The starting design was a 65-residue minibinder that laid two helices and their connecting loop against an acylneuraminate cytidylyltransferase family protein from the Bacteroidota/Chlorobiota group. All statements about binding rest on evaluations of predicted structures, so both the complexes and the outcomes were computed, not measured.

Target sequence: MKNLTIIPARCGSKRIPGKNIKFLGSKPLLAYSIEYALNHPDLAGQIMVSTDCDRIAEVASRYPVSIHRRPAALAGDDTPTADVLKHILDNTDLSPEFVTLLQPTNPFRPENLWQEAFTALQTSGKKSLFTVTPIVKKLGKIRDHRFVPFNYRFGQRSQDMEPLYYENGMLYISHASMIREAKIMDDQSLAFIINHIFASVDIDTEEDWLYAEFILKKFNL

Starting binder sequence: MSALEQIEALTADFQRKVRGLIRAFLQALRDGKGNPEALFEWLARIIPENWEKYVRDVREVLARA

Backbone model:
């Protein structure tokens, strides 16, 4: 079975300049996803860092991974990740069966996550998988200056609420046919449930960075 | 599963990871990818990290036995 692991890392970051190459502990943020893939040799297949810039390419060259230089048109803040993945497949000699997306902004992943998720995907017969985490919050919308409950009724006990989940960004596995149509997931995808503290780390703001440093220290990562 | 069986599984996993890491390093050298000294410095860091994790995991199994 052939897998292509893609780690997208662009230079532009508004809230944390140089985020992907900024050191989180002893190594750049990007390195956490690279080394996660390298530590899973039976799953990762070919590992590719996709970037628009020389500085990130230089950092990636310190690891035994391939580098894809994406055109500027695919490096914007609003460029869908699926378009980047499709471009890579359209321009590679590799013929992977699956594409795995590892986002640098989710640096911490449980060691067994990838194997367990891939086994579940294969057993399901579905073409793609993404990871989700349970959330227990009383949620609502503001309409006409009033709070309108979304997932509960006023006074309802939390244990009686319908379970909800959020897409945590830790892992995406897609059959190559979906990626060629610029789709990472759809309504038939397997939502793989994982409830792990690492899922709470998704780095966008300086506060997220401080939290990532706390998790790094607490778990000796 | 017994403590011995758990340790055997941890050992096999560690061996598989180390072989994969070294293979990735050697393949990068064959392909002319990257800076050889930087690749070796990476390997020299990542192998001990995997060893330390393996040691911790085995100790945890033994502590539970």
């Amino acid at each position: 079975m052939k897998n292509l692991t893609i780690i997208p890392a662009r230079c532009g970051s508004k809230r944390i300049p140089g985020k992907n190459i900024k050191f989180l502990g002893s190594k750049p943020l990007l390195a956490y996803s690279i080394e996660y893939a390298l530590n899973h040799p039976d799953l990762a297949g070919q590992i590719m860092v996709s970037t628009d810039c020389d500085r990130i390419a230089e950092v990636a060259s310190r690891y035994p991974v391939s580098i894809h230089r994406r055109p500027a048109a695919l490096a914007g803040d609003d460029t869908p990740t699926a378009d980047v993945l499709k471009h890579i497949l359209d321009n590679t000699d590799l013929s992977p069966e699956f594409v795995t997306l590892l986002q640098p902004t989710n640096p911490f992943r449980p060691e067994n996550l990838w194997q367990e998720a891939f086994t579940a995907l294969q057993t399901s017969g579905k073409k793609s998988l993404f990871t989700v985490t349970p959330i227990v919050k009383k949620l609502g919308k503001i309409r006409d200056h009033r709070f309108v409950p979304f997932n509960y009724r006023f006074g309802q006990r939390s244990q009686d609420m319908e379970p909800l989940y959020y897409e945590n960004g830790m892992l995406y596995i897609s059959h190559a046919s979906m990626i060629r149509e610029a789709k990472i997931m759809d309504d038939q995808s397997l939502a793989f449930i994982i409830n792990h503290i690492f899922a709470s780390v998704d780095i966008d703001t300086e506060e997220d960075w401080l939290y990532a440093e706390f998790i790094l220290k607490k778990f000796n990562l | 599963m017994s403590a011995l069986e758990q340790i055997e599984a941890l050992t096999a996993d560690f061996q598989r990871k180390v072989r994969g890491l070294i293979r990735a390093f050697l393949q990068a050298l064959r392909d002319g990818k990257g800076n050889p000294e930087a690749l070796f410095e990476w390997l020299a860091r990542i192998i001990p990290e995997n060893w330390e994790k393996y040691v911790r995991d085995v100790r945890e199994v033994l502590a539970r036995a």

The binder's Leu21, Ala24, Ala28, Leu39 and Trp42 covered a patch formed by the target's Leu38, Tyr63 and Pro64. Around it, binder Arg16 formed a salt bridge with target Asp42, Arg45 with Glu35, and both Lys17 and Lys53 with Glu111. Each subsequent design was made from, and compared with, the best one so far, here called the reference.

For the I46T variant, binding to the target probably persisted unchanged, and the starting design remained the reference. Ile46, in the binder's second helix, had rested against target Glu35, whereas the smaller threonine only grazed target Asn39. The full bulk of isoleucine therefore seemed dispensable.

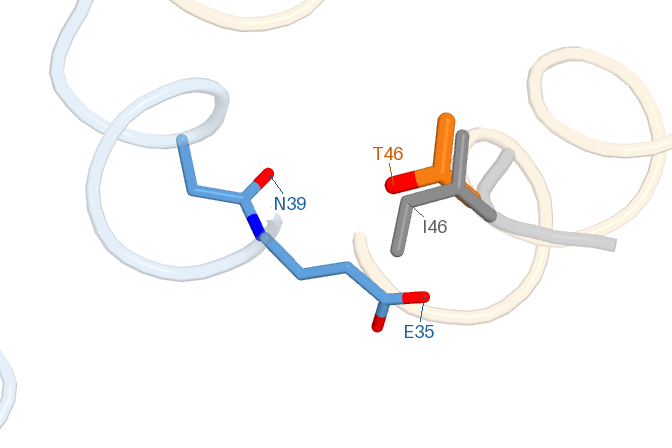
The I46T replacement beside target Glu35 and Asn39, with the old side chain in gray, the new one in orange and target residues in blue. Each close-up shows one of several predicted models, with close polar atoms joined by dashes; a bond that most other predictions lack is treated as absent in the text.

With R16L, the binder was predicted to bind far less avidly, and the replacement was discarded. Arg16, in the first helix, had both lain against target Asp42 and paired with its charge. Leucine cannot form that salt bridge, a plausible cause, although the variant could not be placed reliably enough to show its contacts.

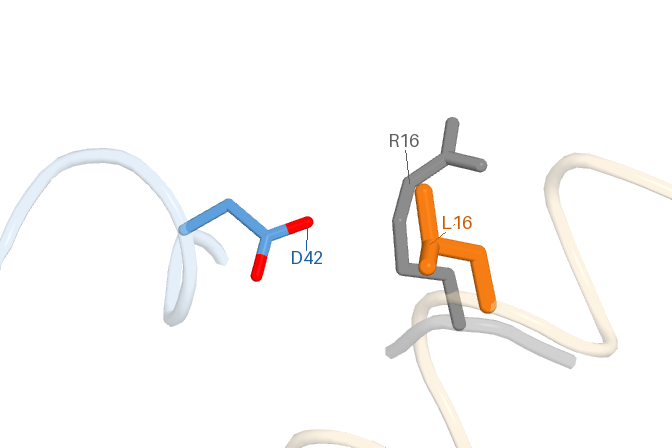
The R16L replacement, shown with target Asp42.

The binder bearing Q27E was modelled as engaging the target more tightly, and it became the reference. Neither glutamine nor glutamate at this first-helix position made a lasting contact with the target. A backbone hydrogen bond did appear between Asn35 in the binder's loop and target Ser61, so the benefit may have been indirect, but the contacts did not reveal how it arose.

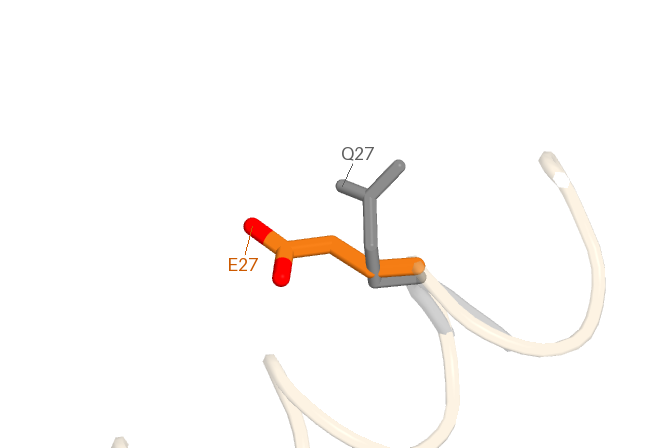
The Q27E replacement, with no target residue near enough to be drawn.

Binding was next evaluated for N35T, which hurt it severely in the prediction and was not kept. Threonine preserved the backbone bond to target Ser61. Elsewhere, binder Ala24 lost its contact with target Pro64, while binder Ile46 and Lys53 gained packing against Asn39 and Glu111, respectively. Asparagine readily adopts turn conformations that β-branched threonine disfavors, so an altered loop may have shifted the helices.

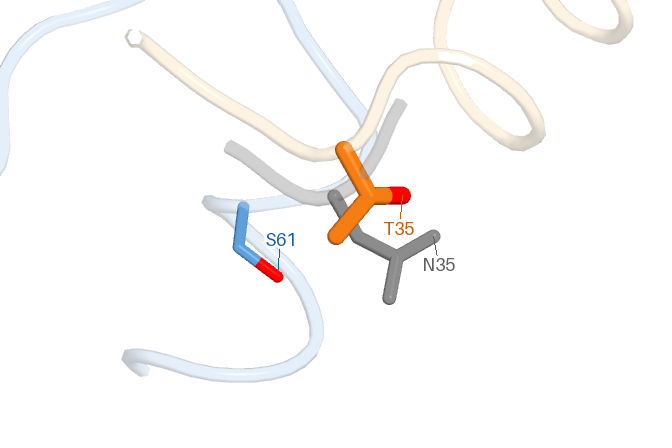
The N35T replacement, shown with target Ser61.

What R16F did to predicted binding was reduce it sharply, so the binder kept Arg16. The phenylalanine ring lay against target Pro41 and Asp42, but the salt bridge was gone. Together with the leucine result, this suggested that nonpolar contact could not stand in for a positive charge facing Asp42.

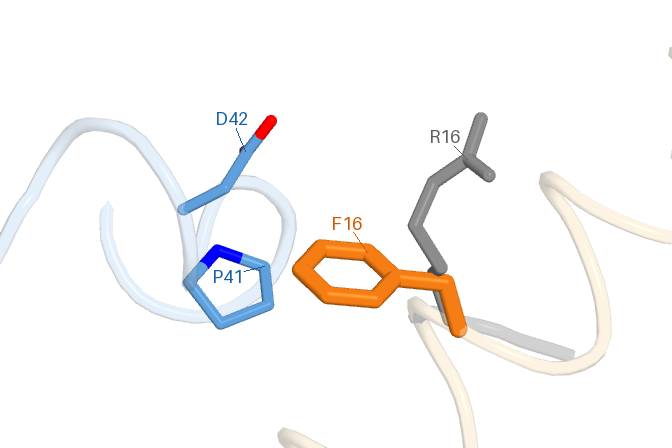
The R16F replacement beside target Pro41 and Asp42.

For the A28W variant, binding probably deteriorated greatly, and the reference stood. Ala28, in the binder's first helix, had fitted against target Pro64, whereas the tryptophan variant yielded no dependable arrangement of the two chains. A large indole ring may simply not have fitted where a methyl group had sufficed.

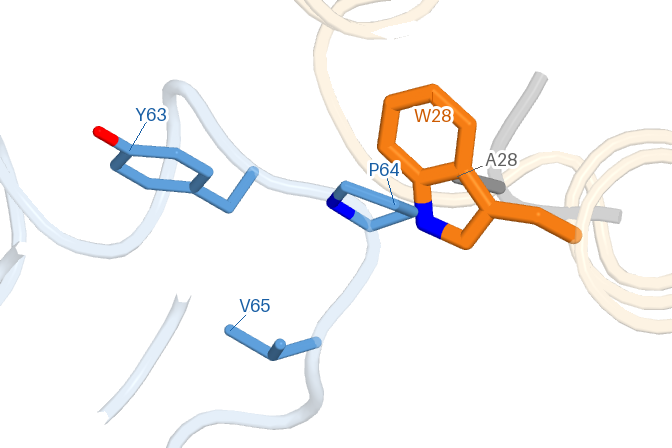
The A28W replacement, shown with target Tyr63, Pro64 and Val65.

With K17Y, the binder was expected to hold the target much less avidly, and this design too was set aside. Lys17 had reached from the first helix to form a salt bridge with target Glu111. Tyrosine removed the charge and added a rigid ring; either could have been responsible, and the modelled complex was too uncertain to distinguish them.

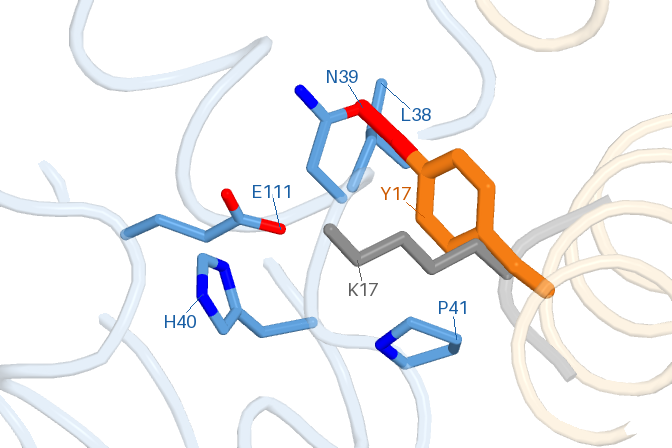
The K17Y replacement among target Leu38, Asn39, His40, Pro41 and Glu111.

The binder bearing K53E engaged the target far less tightly in the model, and the replacement was rejected. On the second helix, a salt bridge to target Glu111 gave way to two neighboring negative charges. Binder Asp57 also ceased to lie near Glu111, consistent with repulsion pushing this part of the helix away.

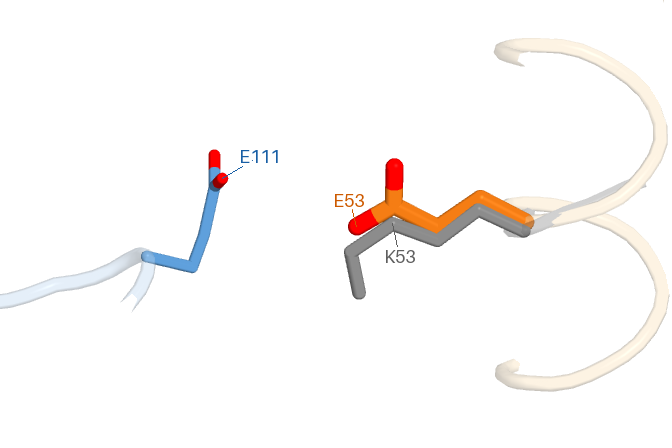
The K53E replacement, shown with target Glu111.

Evaluation of I46N indicated a large loss of predicted binding, so Ile46 stayed. Asparagine merely brushed target Glu35 and Asn39, and the backbone bond from binder Asn35 to target Ser61 disappeared. Since threonine had been tolerated despite equally sparse contact, lost packing alone was an unlikely explanation. The position may have needed the branched, partly nonpolar shape that isoleucine and threonine share.

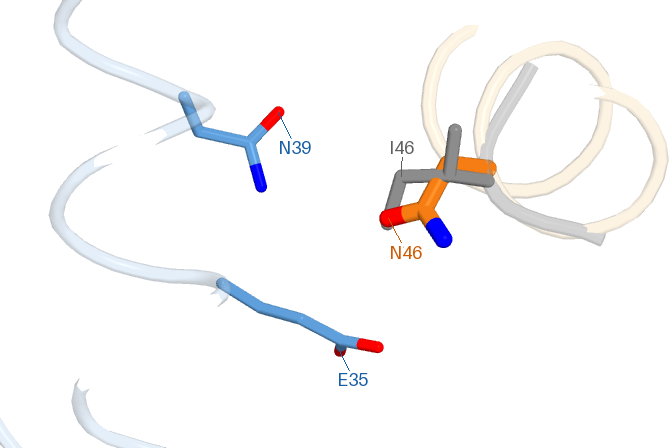
The I46N replacement beside target Glu35 and Asn39.

The computed effect of L39Q was to improve binding, and this design, which also carried Q27E, became the reference. Leu39, in the binder's second helix, had packed against target Tyr63 and Pro64. Glutamine kept both contacts, added one with Arg62, and hydrogen-bonded to the backbone of Ser61 and Tyr63. It probably suited the site because its methylene groups could still pack while its amide satisfied exposed backbone groups. Binder Trp42 also gained contact with target Glu35, although the salt bridge from Arg45 to that residue was lost in this model.

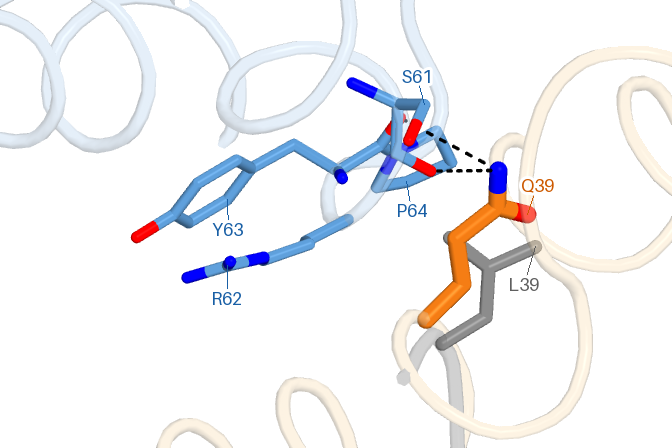
The L39Q replacement beside target Ser61, Arg62, Tyr63 and Pro64.

For the A28L variant, binding probably deteriorated substantially, and the binder retained alanine. Leucine reached target Val65 as well as Pro64, and binder Glu27 gained a hydrogen bond to target Gln46. However, the hydrogen bonds from binder Lys33 to target Ser66 and from binder Asn50 to target Asn39 were both lost. As with tryptophan, the added bulk seemed to prevent the binder from seating closely.

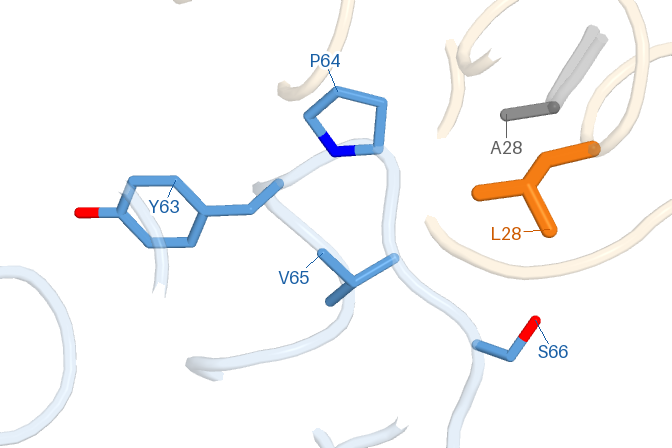
The A28L replacement, shown with target Tyr63, Pro64, Val65 and Ser66.

With E27L, the binder may well have bound about as before, and Glu27 was left in place. The glutamate had only skimmed target Gln46, and leucine made no persistent contact. That an uncharged residue served equally well argued against negative charge as the source of the earlier gain from Q27E.

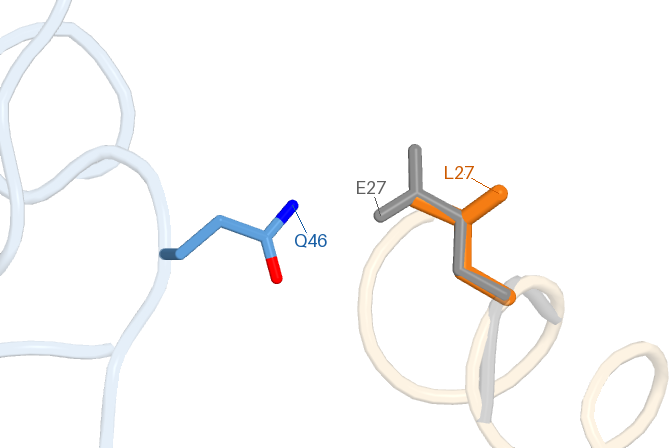
The E27L replacement, shown with target Gln46.

The binder bearing L21N was predicted to engage the target more tightly, and it became the reference, carrying Q27E and L39Q forward. Leu21, in the first helix, had made a nonpolar contact with target Leu38. Asparagine instead hydrogen-bonded to the backbone of Leu38 and to target Asn39, against which binder Lys17 now also packed. As at binder position 39, an amide apparently exploited polar groups bordering the hydrophobic patch that leucine could not satisfy.

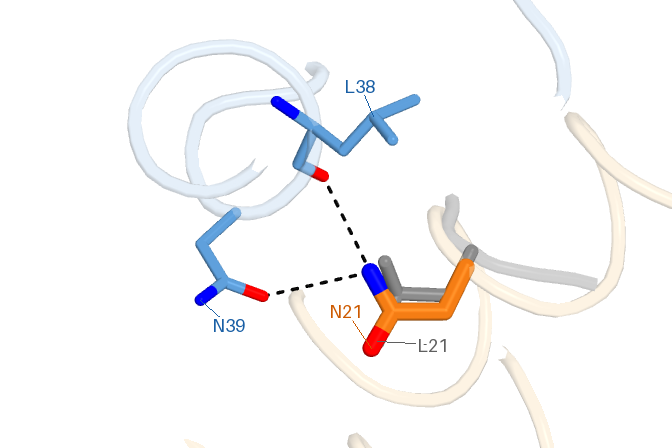
The L21N replacement beside target Leu38 and Asn39.

Binding was then evaluated for K33N, which neither helped nor hurt appreciably in the prediction and was not adopted. Lys33, in the binder's loop, had hydrogen-bonded to target Ser66, which the shorter asparagine scarcely reached. This peripheral bond thus appeared to contribute little, and its loss was unlikely to account for the A28L result by itself.

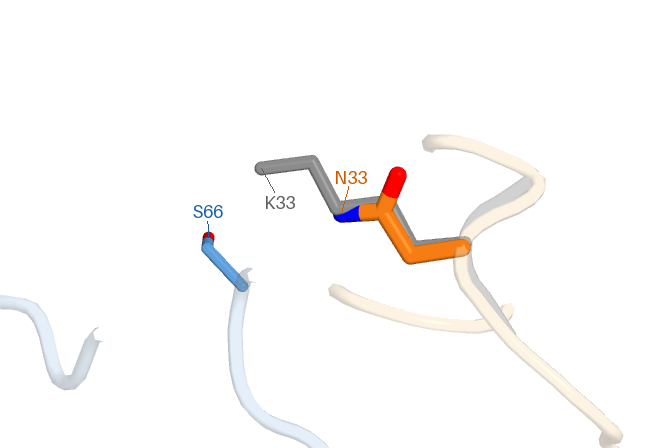
The K33N replacement, shown with target Ser66.

What W42I did to modelled binding was weaken it greatly, leaving the reference unchanged. From the binder's second helix, Trp42 had spanned target Glu35, Leu38, Tyr63 and Pro64; isoleucine retained only Tyr63. Binder Asn21 also lost its hydrogen bond to target Asn39, and a new backbone bond between binder Gln39 and target Arg62 evidently did not compensate. The broad indole ring probably served as the central anchor.

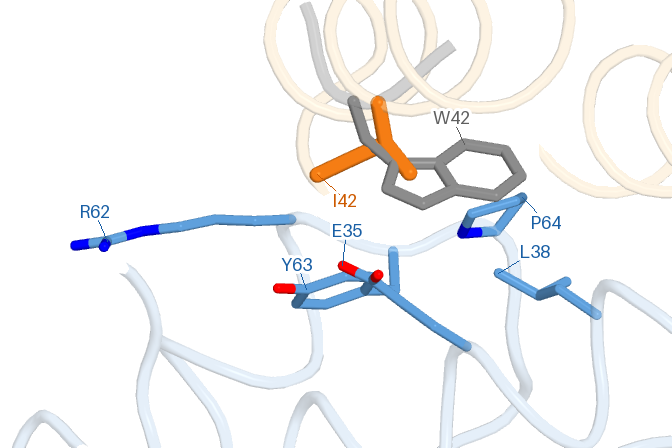
The W42I replacement among target Glu35, Leu38, Arg62, Tyr63 and Pro64.

For the A24I variant, binding probably deteriorated severely, and the replacement was dropped. Ala24, in the first helix, had touched only target Pro64, while isoleucine also reached Leu38 and Pro41. Binder Gln39 gained a backbone bond to target Arg62, but binder Lys17 and Asn21 lost their packing and hydrogen bond, respectively, with target Asn39. The larger side chain may have acted as a wedge, gaining local contact at its neighbors' expense.

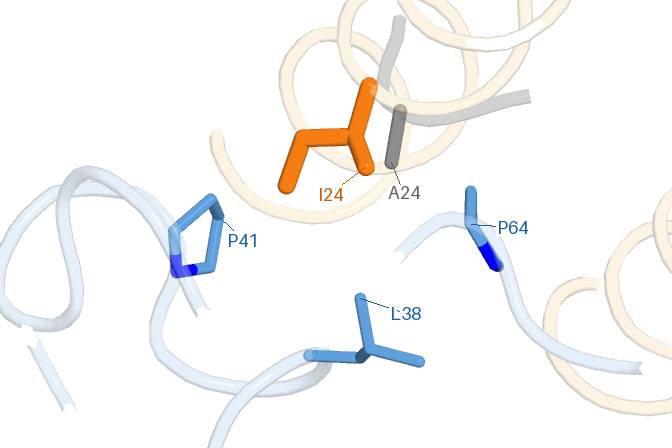
The A24I replacement beside target Leu38, Pro41 and Pro64.

With D31Q, the binder may well have bound much as before, and the reference was retained. Neither aspartate nor glutamine at this first-helix position contacted the target consistently, which plausibly explained why removing the charge mattered so little.

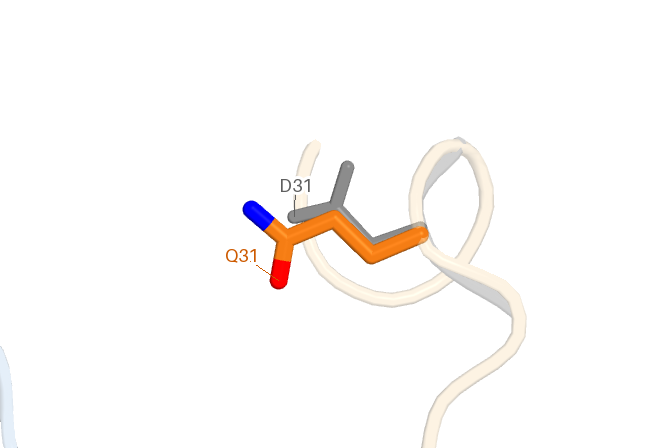
The D31Q replacement, with no target residue close enough to be drawn.

The best design overall was therefore Q27E/L39Q/L21N. Its interface was modelled with confidence, and its predicted binding was far better than that of the starting design.

Final binder sequence: MSALEQIEALTADFQRKVRGNIRAFLEALRDGKGNPEAQFEWLARIIPENWEKYVRDVREVLARA

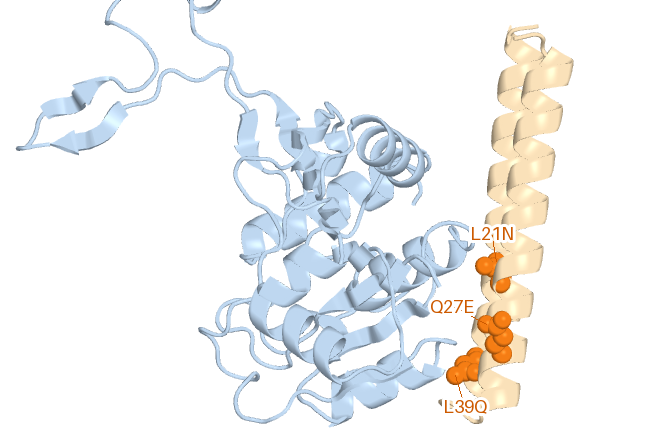
The whole final complex, with the target in pale blue, the binder in pale orange and the side chains that differ from the start as orange spheres.

Taken together, the predictions favored a large aromatic residue at binder position 42, spanning target Leu38, Tyr63 and Pro64, with small alanines at positions 24 and 28 against Pro64. At the borders of this patch they favored amides over leucine: Asn21 for target Leu38 and Asn39, and Gln39 for the backbone of target Ser61 and Tyr63. They also favored positive charges on the binder, Arg16 facing target Asp42 and Lys17 facing Glu111. Lysine was preferred to glutamate at position 53, although its salt bridge was absent from the final model.

Asparagine suited binder loop position 35, and isoleucine or threonine suited position 46. Positions 31 and 33 tolerated the replacements tried, while at position 27 glutamate and leucine fared similarly, with no direct contact to explain the advantage over glutamine. The predictions weighed against enlarging either alanine, shrinking the tryptophan, placing threonine at 35 or asparagine at 46, and removing or reversing the positive charges that faced Asp42 and Glu111.